Reshaping a nanobody against a Nitrospira phosphatase domain

The surface this nanobody covers is a patchwork of helix, strand and loop, with both charged and hydrophobic side chains. It belongs to the target, a tyrosine specific protein phosphatases domain-containing protein from Nitrospira. All structures and binding effects here are computed predictions, not laboratory measurements.

Target sequence: MYQITERLFVGNIYETASPPAQIGALLLVAEEYDVELPAWLPTGKIPLKEFARVEARQLADAVAWIERHITDNRVMVCCRAGMSRSVSVVMAYLCCAEGWDYDSVLRLVKTRRPGAMPLPQLEETIQCLKRLRRNGGLLPAG

Starting nanobody: QVQLQESGGGLVQAGGSLRLSCAASGSISSFSSMGWYRQAPGKQREFVAISLGDIPAYAGSVKGRFTISRDNAKNTVYLQMNSLEPEDTAVYYCNVRRGSAQYWGQGTQVTVSA

Predicted starting complex, target first:
Amino acid sequence: MYQITERLFVGNIYETASPPAQIGALLLVAEEYDVELPAWLPTGKIPLKEFARVEARQLADAVAWIERHITDNRVMVCCRAGMSRSVSVVMAYLCCAEGWDYDSVLRLVKTRRPGAMPLPQLEETIQCLKRLRRNGGLLPAG
Amino acid sequence: QVQLQESGGGLVQAGGSLRLSCAASGSISSFSSMGWYRQAPGKQREFVAISLGDIPAYAGSVKGRFTISRDNAKNTVYLQMNSLEPEDTAVYYCNVRRGSAQYWGQGTQVTVSA
Repeated sequence: MYQITERLFVGNIYETASPPAQIGALLLVAEEYDVELPAWLPTGKIPLKEFARVEARQLADAVAWIERHITDNRVMVCCRAGMSRSVSVVMAYLCCAEGWDYDSVLRLVKTRRPGAMPLPQLEETIQCLKRLRRNGGLLPAG
Repeated sequence: QVQLQESGGGLVQAGGSLRLSCAASGSISSFSSMGWYRQAPGKQREFVAISLGDIPAYAGSVKGRFTISRDNAKNTVYLQMNSLEPEDTAVYYCNVRRGSAQYWGQGTQVTVSA
């Protein structure tokens, strides 16, 4: 488990089944795992593909999930290794909900989670998500 | 429990510079993050800059113009604001976090005239 900010963490599949005691909410973002999530804390699943561009809607759902839980909890976002899908979701949250610029967020994540590898075209998807959030949930015409 | 006092606001012409300061009670090194937010009339408070330990992050609208820094010996965080625009007019708030606790200053007015 790696701490990215005060209340936001990335973790792997093993930590998904047995989260560290300080974690109060858990989001699994890996599609390949059909595992039972811990029953004693808030959990969610947003199934992202490994090594693939994430869809803006899925990323929006993941960001909204984090927004709902992070005020009262330390939130861990998990995928297989905690390197790509979880990192990408965390980066989207920081850009869209906290307003941080992409390059600052990328630098933070690579420092706090060595080996971080954001998903392909993540910056483009985050810009799409920012436009979606500004337009009340509507994507700009094409 | 933690008291924050902003200073350095004022009136400046477009293209000018200001340096905001936030003095904190107690040791600034004990804070996990220190940041600046701003609120213009009729708008919601928005993020400006944050220092997570030694790692700075900025809002896209201020990146390249604003610089956040800390002086632990003076228990002070600074926001250097260059190339100011009228759209930067707002009350600027210092924000610090220590563990789960969050603290806000009273705010300092920055007004940028055309």

Numbering runs sequentially along each chain, without an antibody scheme. Initially, the binder's Phe47, Ile50, Leu52 and Ala57 gather around the target's Trp100, while binder Ser32 reaches target Glu6 and binder Lys63 pairs with target Asp101 and Asp103. Each variant carries replacements in the binder and is compared with the baseline, the best design so far.

What does I50F/I55P do? Predicted binding is greatly reduced. In the baseline's CDR2, Ile50 rests on target Trp100 and Ile55 on target Leu108 and Thr111, but the variant has no reliable pose. Either phenylalanine's bulk or proline's backbone restriction could be responsible.

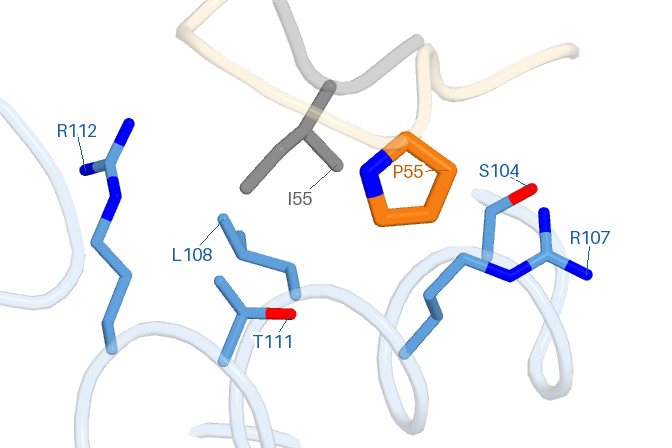
I55P overlaid on the earlier pose near target Leu108 and Thr111, with the old side chain gray, the new one orange and target residues blue. Throughout, dashed lines are the polar contacts of just the one model drawn; the discussion ignores those that don't recur across predictions.

How does I55K/P56S fare? It sharply reduces predicted binding, and the model cannot place it confidently. Lysine brings charge to the hydrophobic contact with target Leu108, while serine loosens the backbone beside target Ser104. Either might be costly.

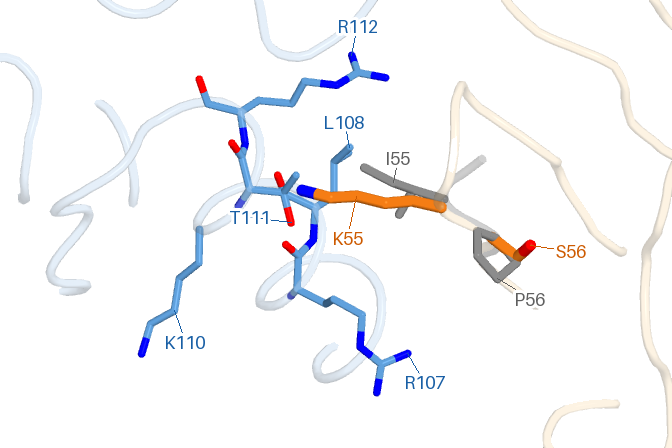
I55K/P56S overlaid on the earlier pose, with target Arg107, Leu108 and Thr111.

What about G99Y in CDR3? Predicted binding is essentially unchanged, so the baseline stays. Binder Gly99 only grazes target Glu6. The variant adds backbone hydrogen bonds to that residue from positions 99 and 100, without evident benefit.

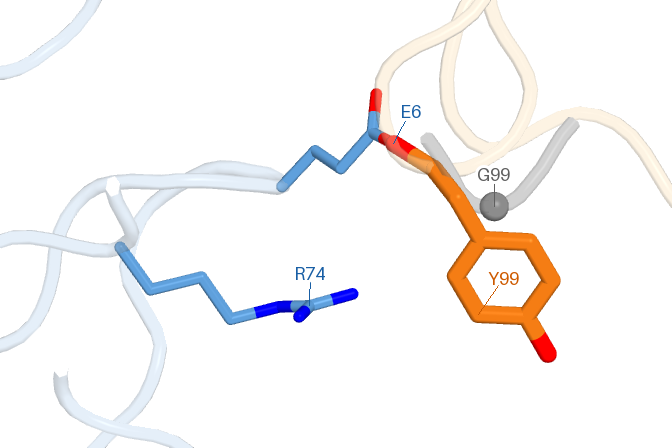
G99Y beside target Glu6 and Arg74.

Does L52I matter? Predicted binding is improved, and this becomes the baseline. Like leucine, isoleucine lies against target Trp100 and Leu108 and keeps a backbone hydrogen bond to target Arg112. Binder Arg97 gains a salt bridge to target Glu98, while binder Phe47 leaves target Gly99. The different branching may settle the loop slightly differently.

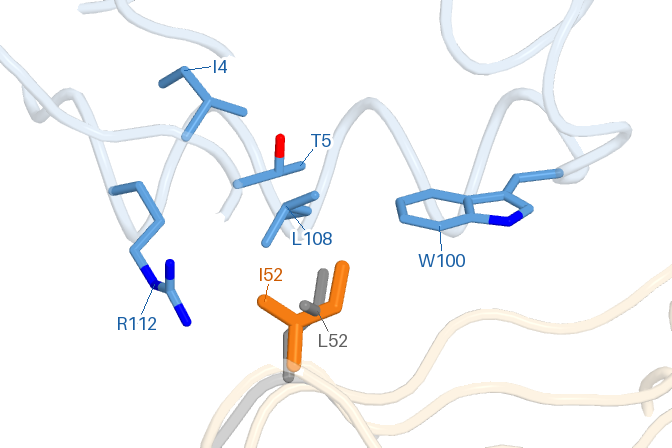
L52I among target Trp100, Leu108 and Arg112.

What follows from G53Q/G99S? Predicted binding drops steeply, and no dependable pose emerges. In the baseline, binder Gly53 skims target Arg112 and binder Gly99 bonds to target Glu6 through the backbone. Both glycines change together, so their effects cannot be separated here.

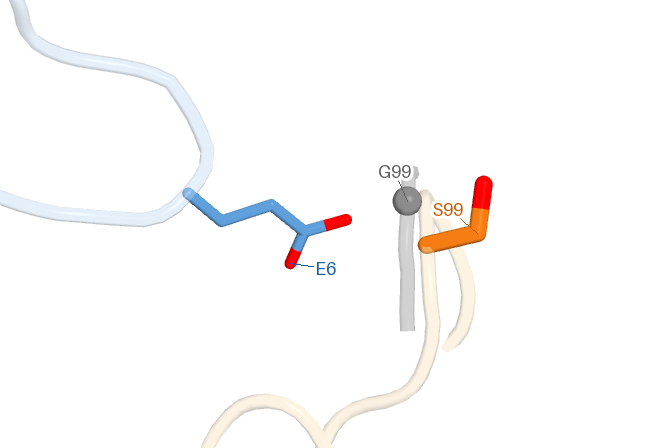
G99S with target Glu6.

And G53L alone? Predicted binding is again greatly reduced, with no trustworthy pose. Since glycine makes so little contact with target Arg112, its value probably lies in its small size or in a backbone turn that other residues adopt poorly.

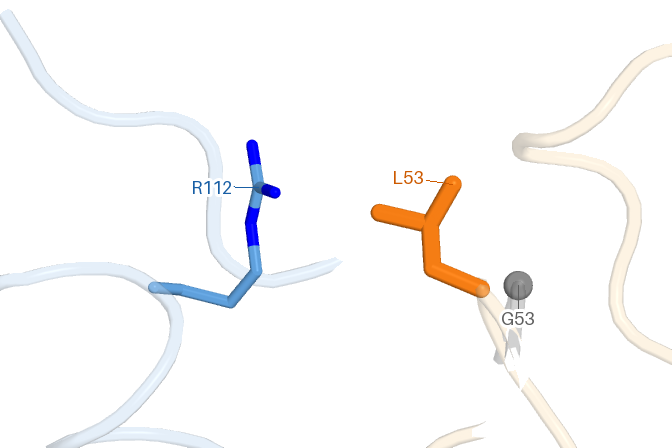
G53L near target Arg112.

How does Y58N/G99E compare? It reduces predicted binding. Binder Asn58 keeps tyrosine's main-chain hydrogen bond with target Asp101. Binder Glu99 gains a salt bridge to target Arg74 and a backbone bond to target Arg7, but sits near the like-charged target Glu6. Repulsion or the missing ring could outweigh those gains.

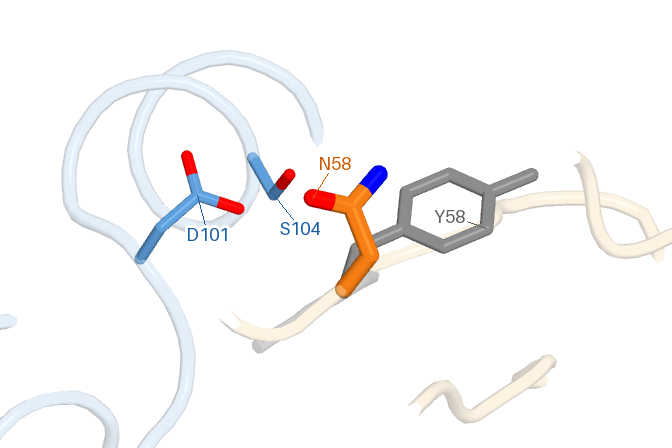
Y58N with target Asp101 and Ser104.

What happens with Y58N/G99Y? Predicted binding is reduced here too. Binder Tyr99 leans on target Arg7 and Arg74, its backbone bond moving from Glu6 to Arg7, and binder Asn58 still holds target Asp101. Because G99Y was neutral on an earlier baseline, suspicion falls on Y58N.

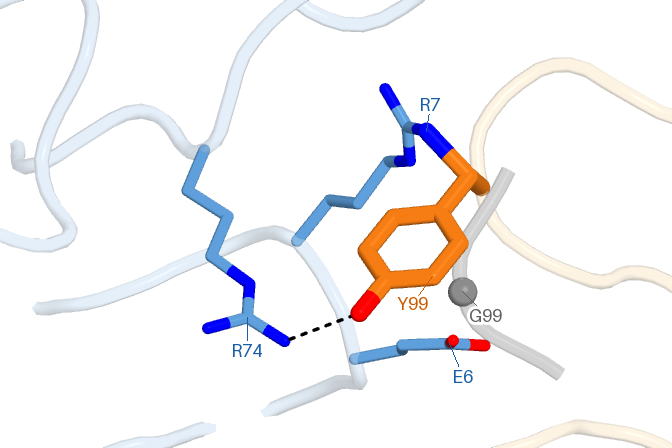
G99Y among target Glu6, Arg7 and Arg74.

Where does I52M/G53R lead? To a large reduction in predicted binding and an uncertain pose. Methionine replaces the branched side chain on target Trp100 and Leu108, but losing binder Gly53 could suffice, as every variant without it has fared similarly.

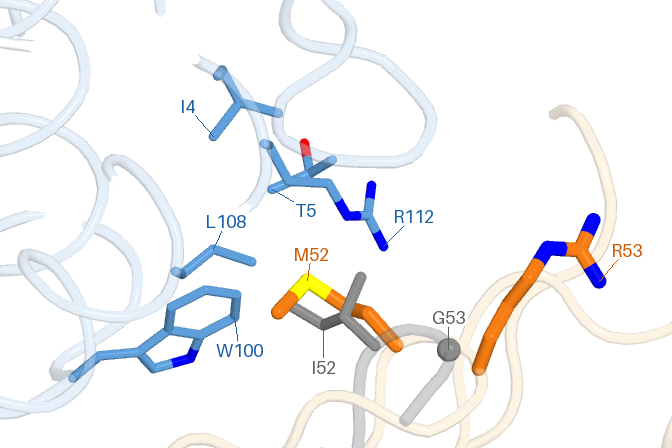
I52M/G53R with target Trp100, Leu108 and Arg112.

What is the effect of S32G/Y58R? Predicted binding is reduced. Binder position 32 only brushes target Glu6 with either residue. Binder Arg58 adds a backbone bond to target Asp101 but brings positive charge near target Arg107, and binder Lys63 loses its salt bridge to Asp101. These electrostatic changes may contribute.

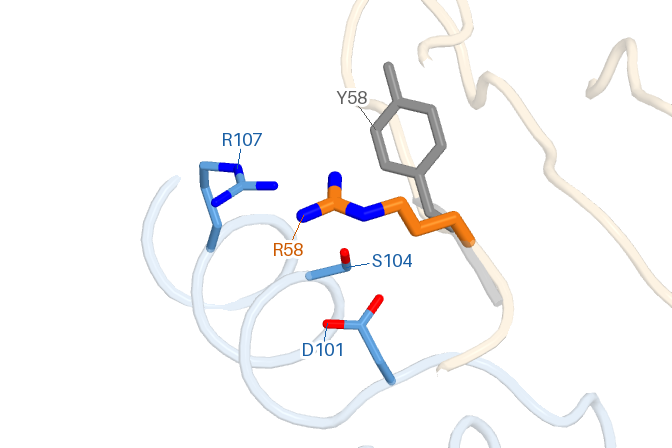
Y58R near target Asp101, Ser104 and Arg107.

What does S100L/A101G bring? Predicted binding is greatly improved, making this the baseline. Where serine scarcely met target Arg7, binder Leu100 makes a backbone bond to it and nestles against target Arg7, Asp72 and Asn73. Binder Gly101 makes little contact but may help the loop bend. In CDR1, Ser30 gains a backbone bond to target Arg112, and Phe31 engages target Thr5 and Glu6. Neither replacement can be credited alone.

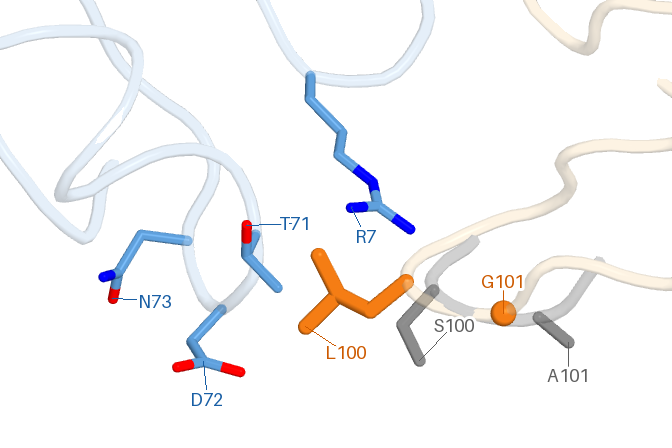
S100L/A101G beside target Arg7, Asp72 and Asn73.

How does S29F/L100Y perform? Predicted binding is reduced. Binder Tyr100 keeps leucine's contacts, and binder position 29 stays at the fringe of target Glu6. However, the contacts just gained by binder Ser30 and Phe31 disappear, suggesting that one of the new rings disturbs CDR1.

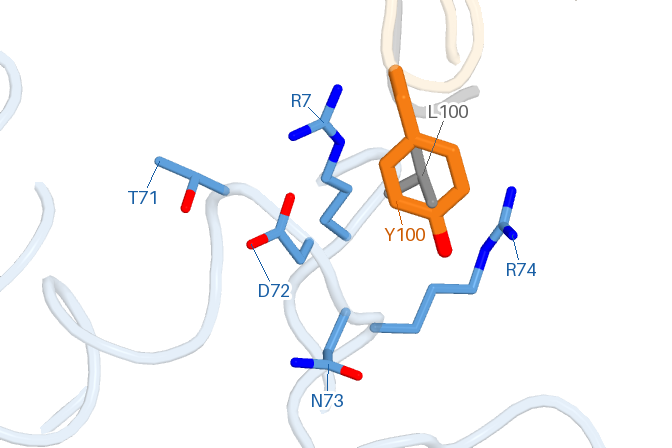
L100Y with target Arg7, Asp72 and Asn73.

Does P56T make a difference? Predicted binding is about the same, and the baseline is kept. Threonine makes a backbone bond to target Ser104, which proline hardly touched. Other contacts shuffle, with binder Ile52 losing its bond to target Arg112, so gains and losses may cancel.

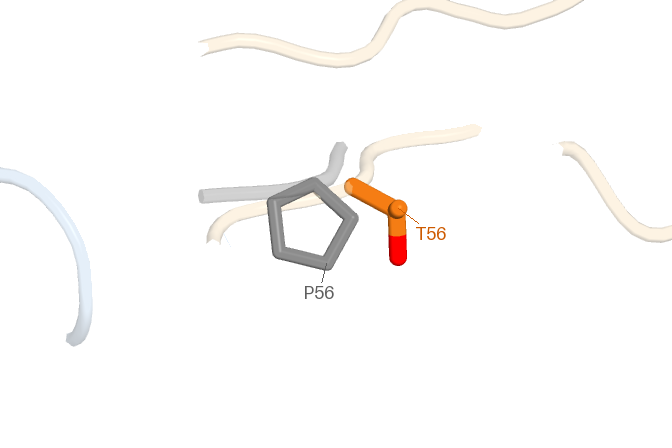
P56T, with no target residue close enough to be drawn.

What comes of I50Y? Predicted binding is greatly reduced. Tyrosine still contacts target Trp100, but binder Tyr58 loses a backbone bond to target Asp101. Together with the earlier phenylalanine variant, this suggests that an aromatic ring crowds position 50.

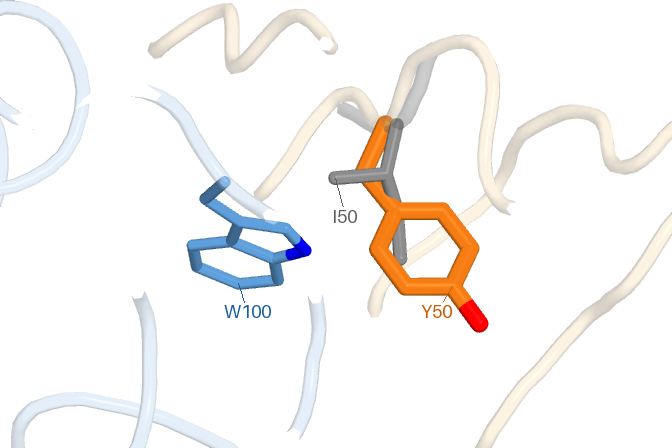
I50Y with target Trp100.

How about I55W/G101T? Predicted binding falls a long way. Binder Trp55 contacts target Arg107 and Leu108, giving up isoleucine's hold on Thr111 and Arg112. Binder Thr101, like glycine, just skirts target Arg7, and binder Ser32 loses a backbone bond to target Glu6. Tryptophan may be too large, or threonine may stiffen CDR3.

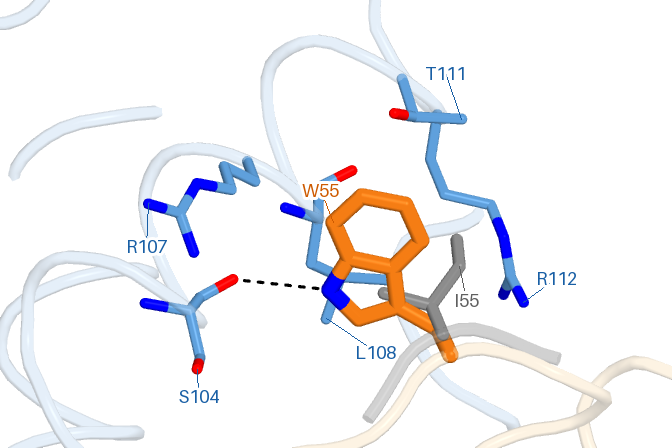
I55W among target Arg107, Leu108, Thr111 and Arg112.

What does I55L/Y58F yield? Improved predicted binding, and a new baseline. Binder Leu55 stays on target Leu108 and Thr111, though not Arg112, and binder Phe58 retains the backbone bonds to target Asp101. The contacts do not explain the gain, but tyrosine's hydroxyl appears dispensable.

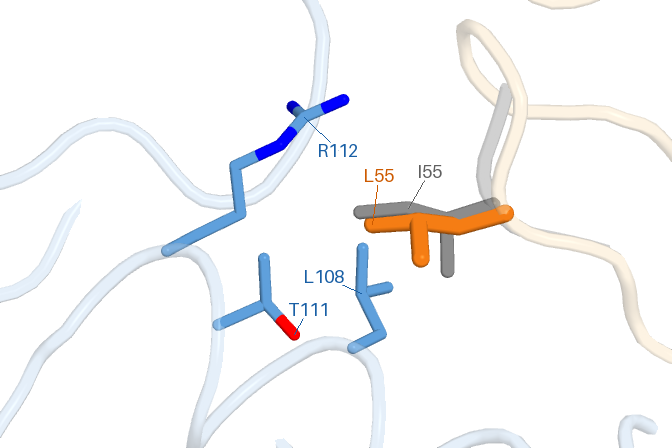
I55L with target Leu108, Thr111 and Arg112.

What changes with S33G? Predicted binding is improved, and the replacement joins the baseline. Neither residue steadily touches the target, but binder Ile52 recovers packing against target Leu108, which had lapsed. The effect is probably indirect, perhaps through extra room beside CDR2.

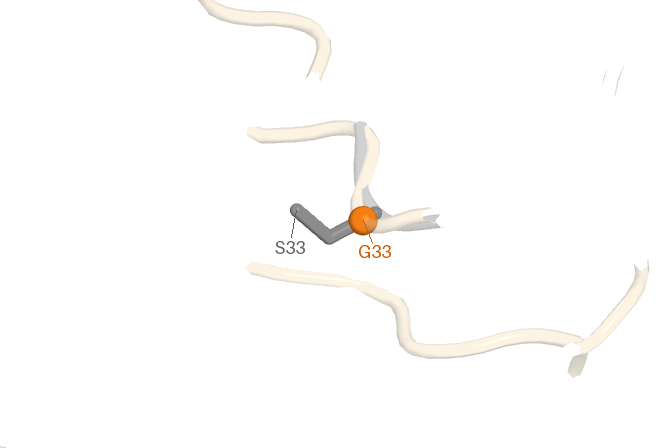
S33G, with no target residue near enough to be shown.

How does F31L turn out? It reduces predicted binding. Binder Phe31 lies against target Gln3 and Arg112 and bonds main chain to main chain with target Glu6, whereas leucine barely reaches them. Binder Ser30 and Ile52 also lose their backbone bonds to Arg112, suggesting that the flat ring steadies this whole corner.

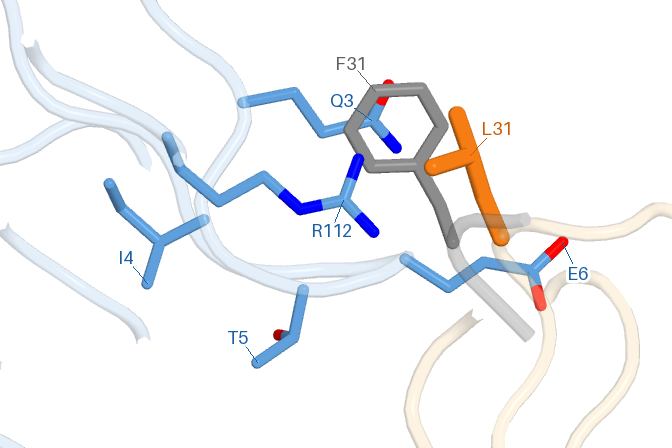
F31L near target Gln3, Glu6 and Arg112.

The best design overall carries S33G/L52I/I55L/Y58F/S100L/A101G. Its predicted binding is greatly improved over the start, and its modelled interface is confident.

Final nanobody: QVQLQESGGGLVQAGGSLRLSCAASGSISSFSGMGWYRQAPGKQREFVAISIGDLPAFAGSVKGRFTISRDNAKNTVYLQMNSLEPEDTAVYYCNVRRGLGQYWGQGTQVTVSA

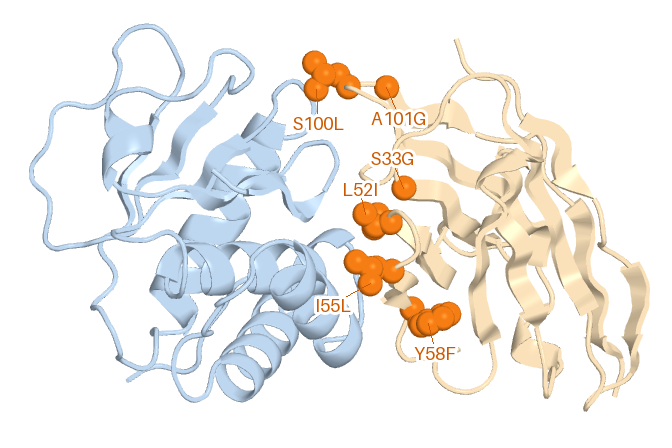
The final complex, with the target pale blue, the binder pale orange and side chains that differ from the start as orange spheres.

For this target, the predictions favor medium-sized aliphatic side chains on the patch formed by its Trp100, Leu108 and Thr111, supplied by binder Ile50, Ile52 and Leu55. They favor phenylalanine at binder position 31, against target Gln3 and Arg112, and an aromatic residue at binder position 58, whose backbone meets target Asp101. Binder Leu100, paired with Gly101, covers target Arg7, Asp72 and Asn73, and glycine suits binder positions 33 and 53. Salt bridges from binder Lys63 and Arg97 to the target's acidic residues complete the interface.

The predictions argue against aromatic rings at binder position 50 and against replacing Gly53. With less certainty, because these came in pairs, they also disfavor proline, lysine or tryptophan at position 55 and asparagine or arginine at position 58. An added hydrogen bond or salt bridge does not by itself ensure better predicted binding.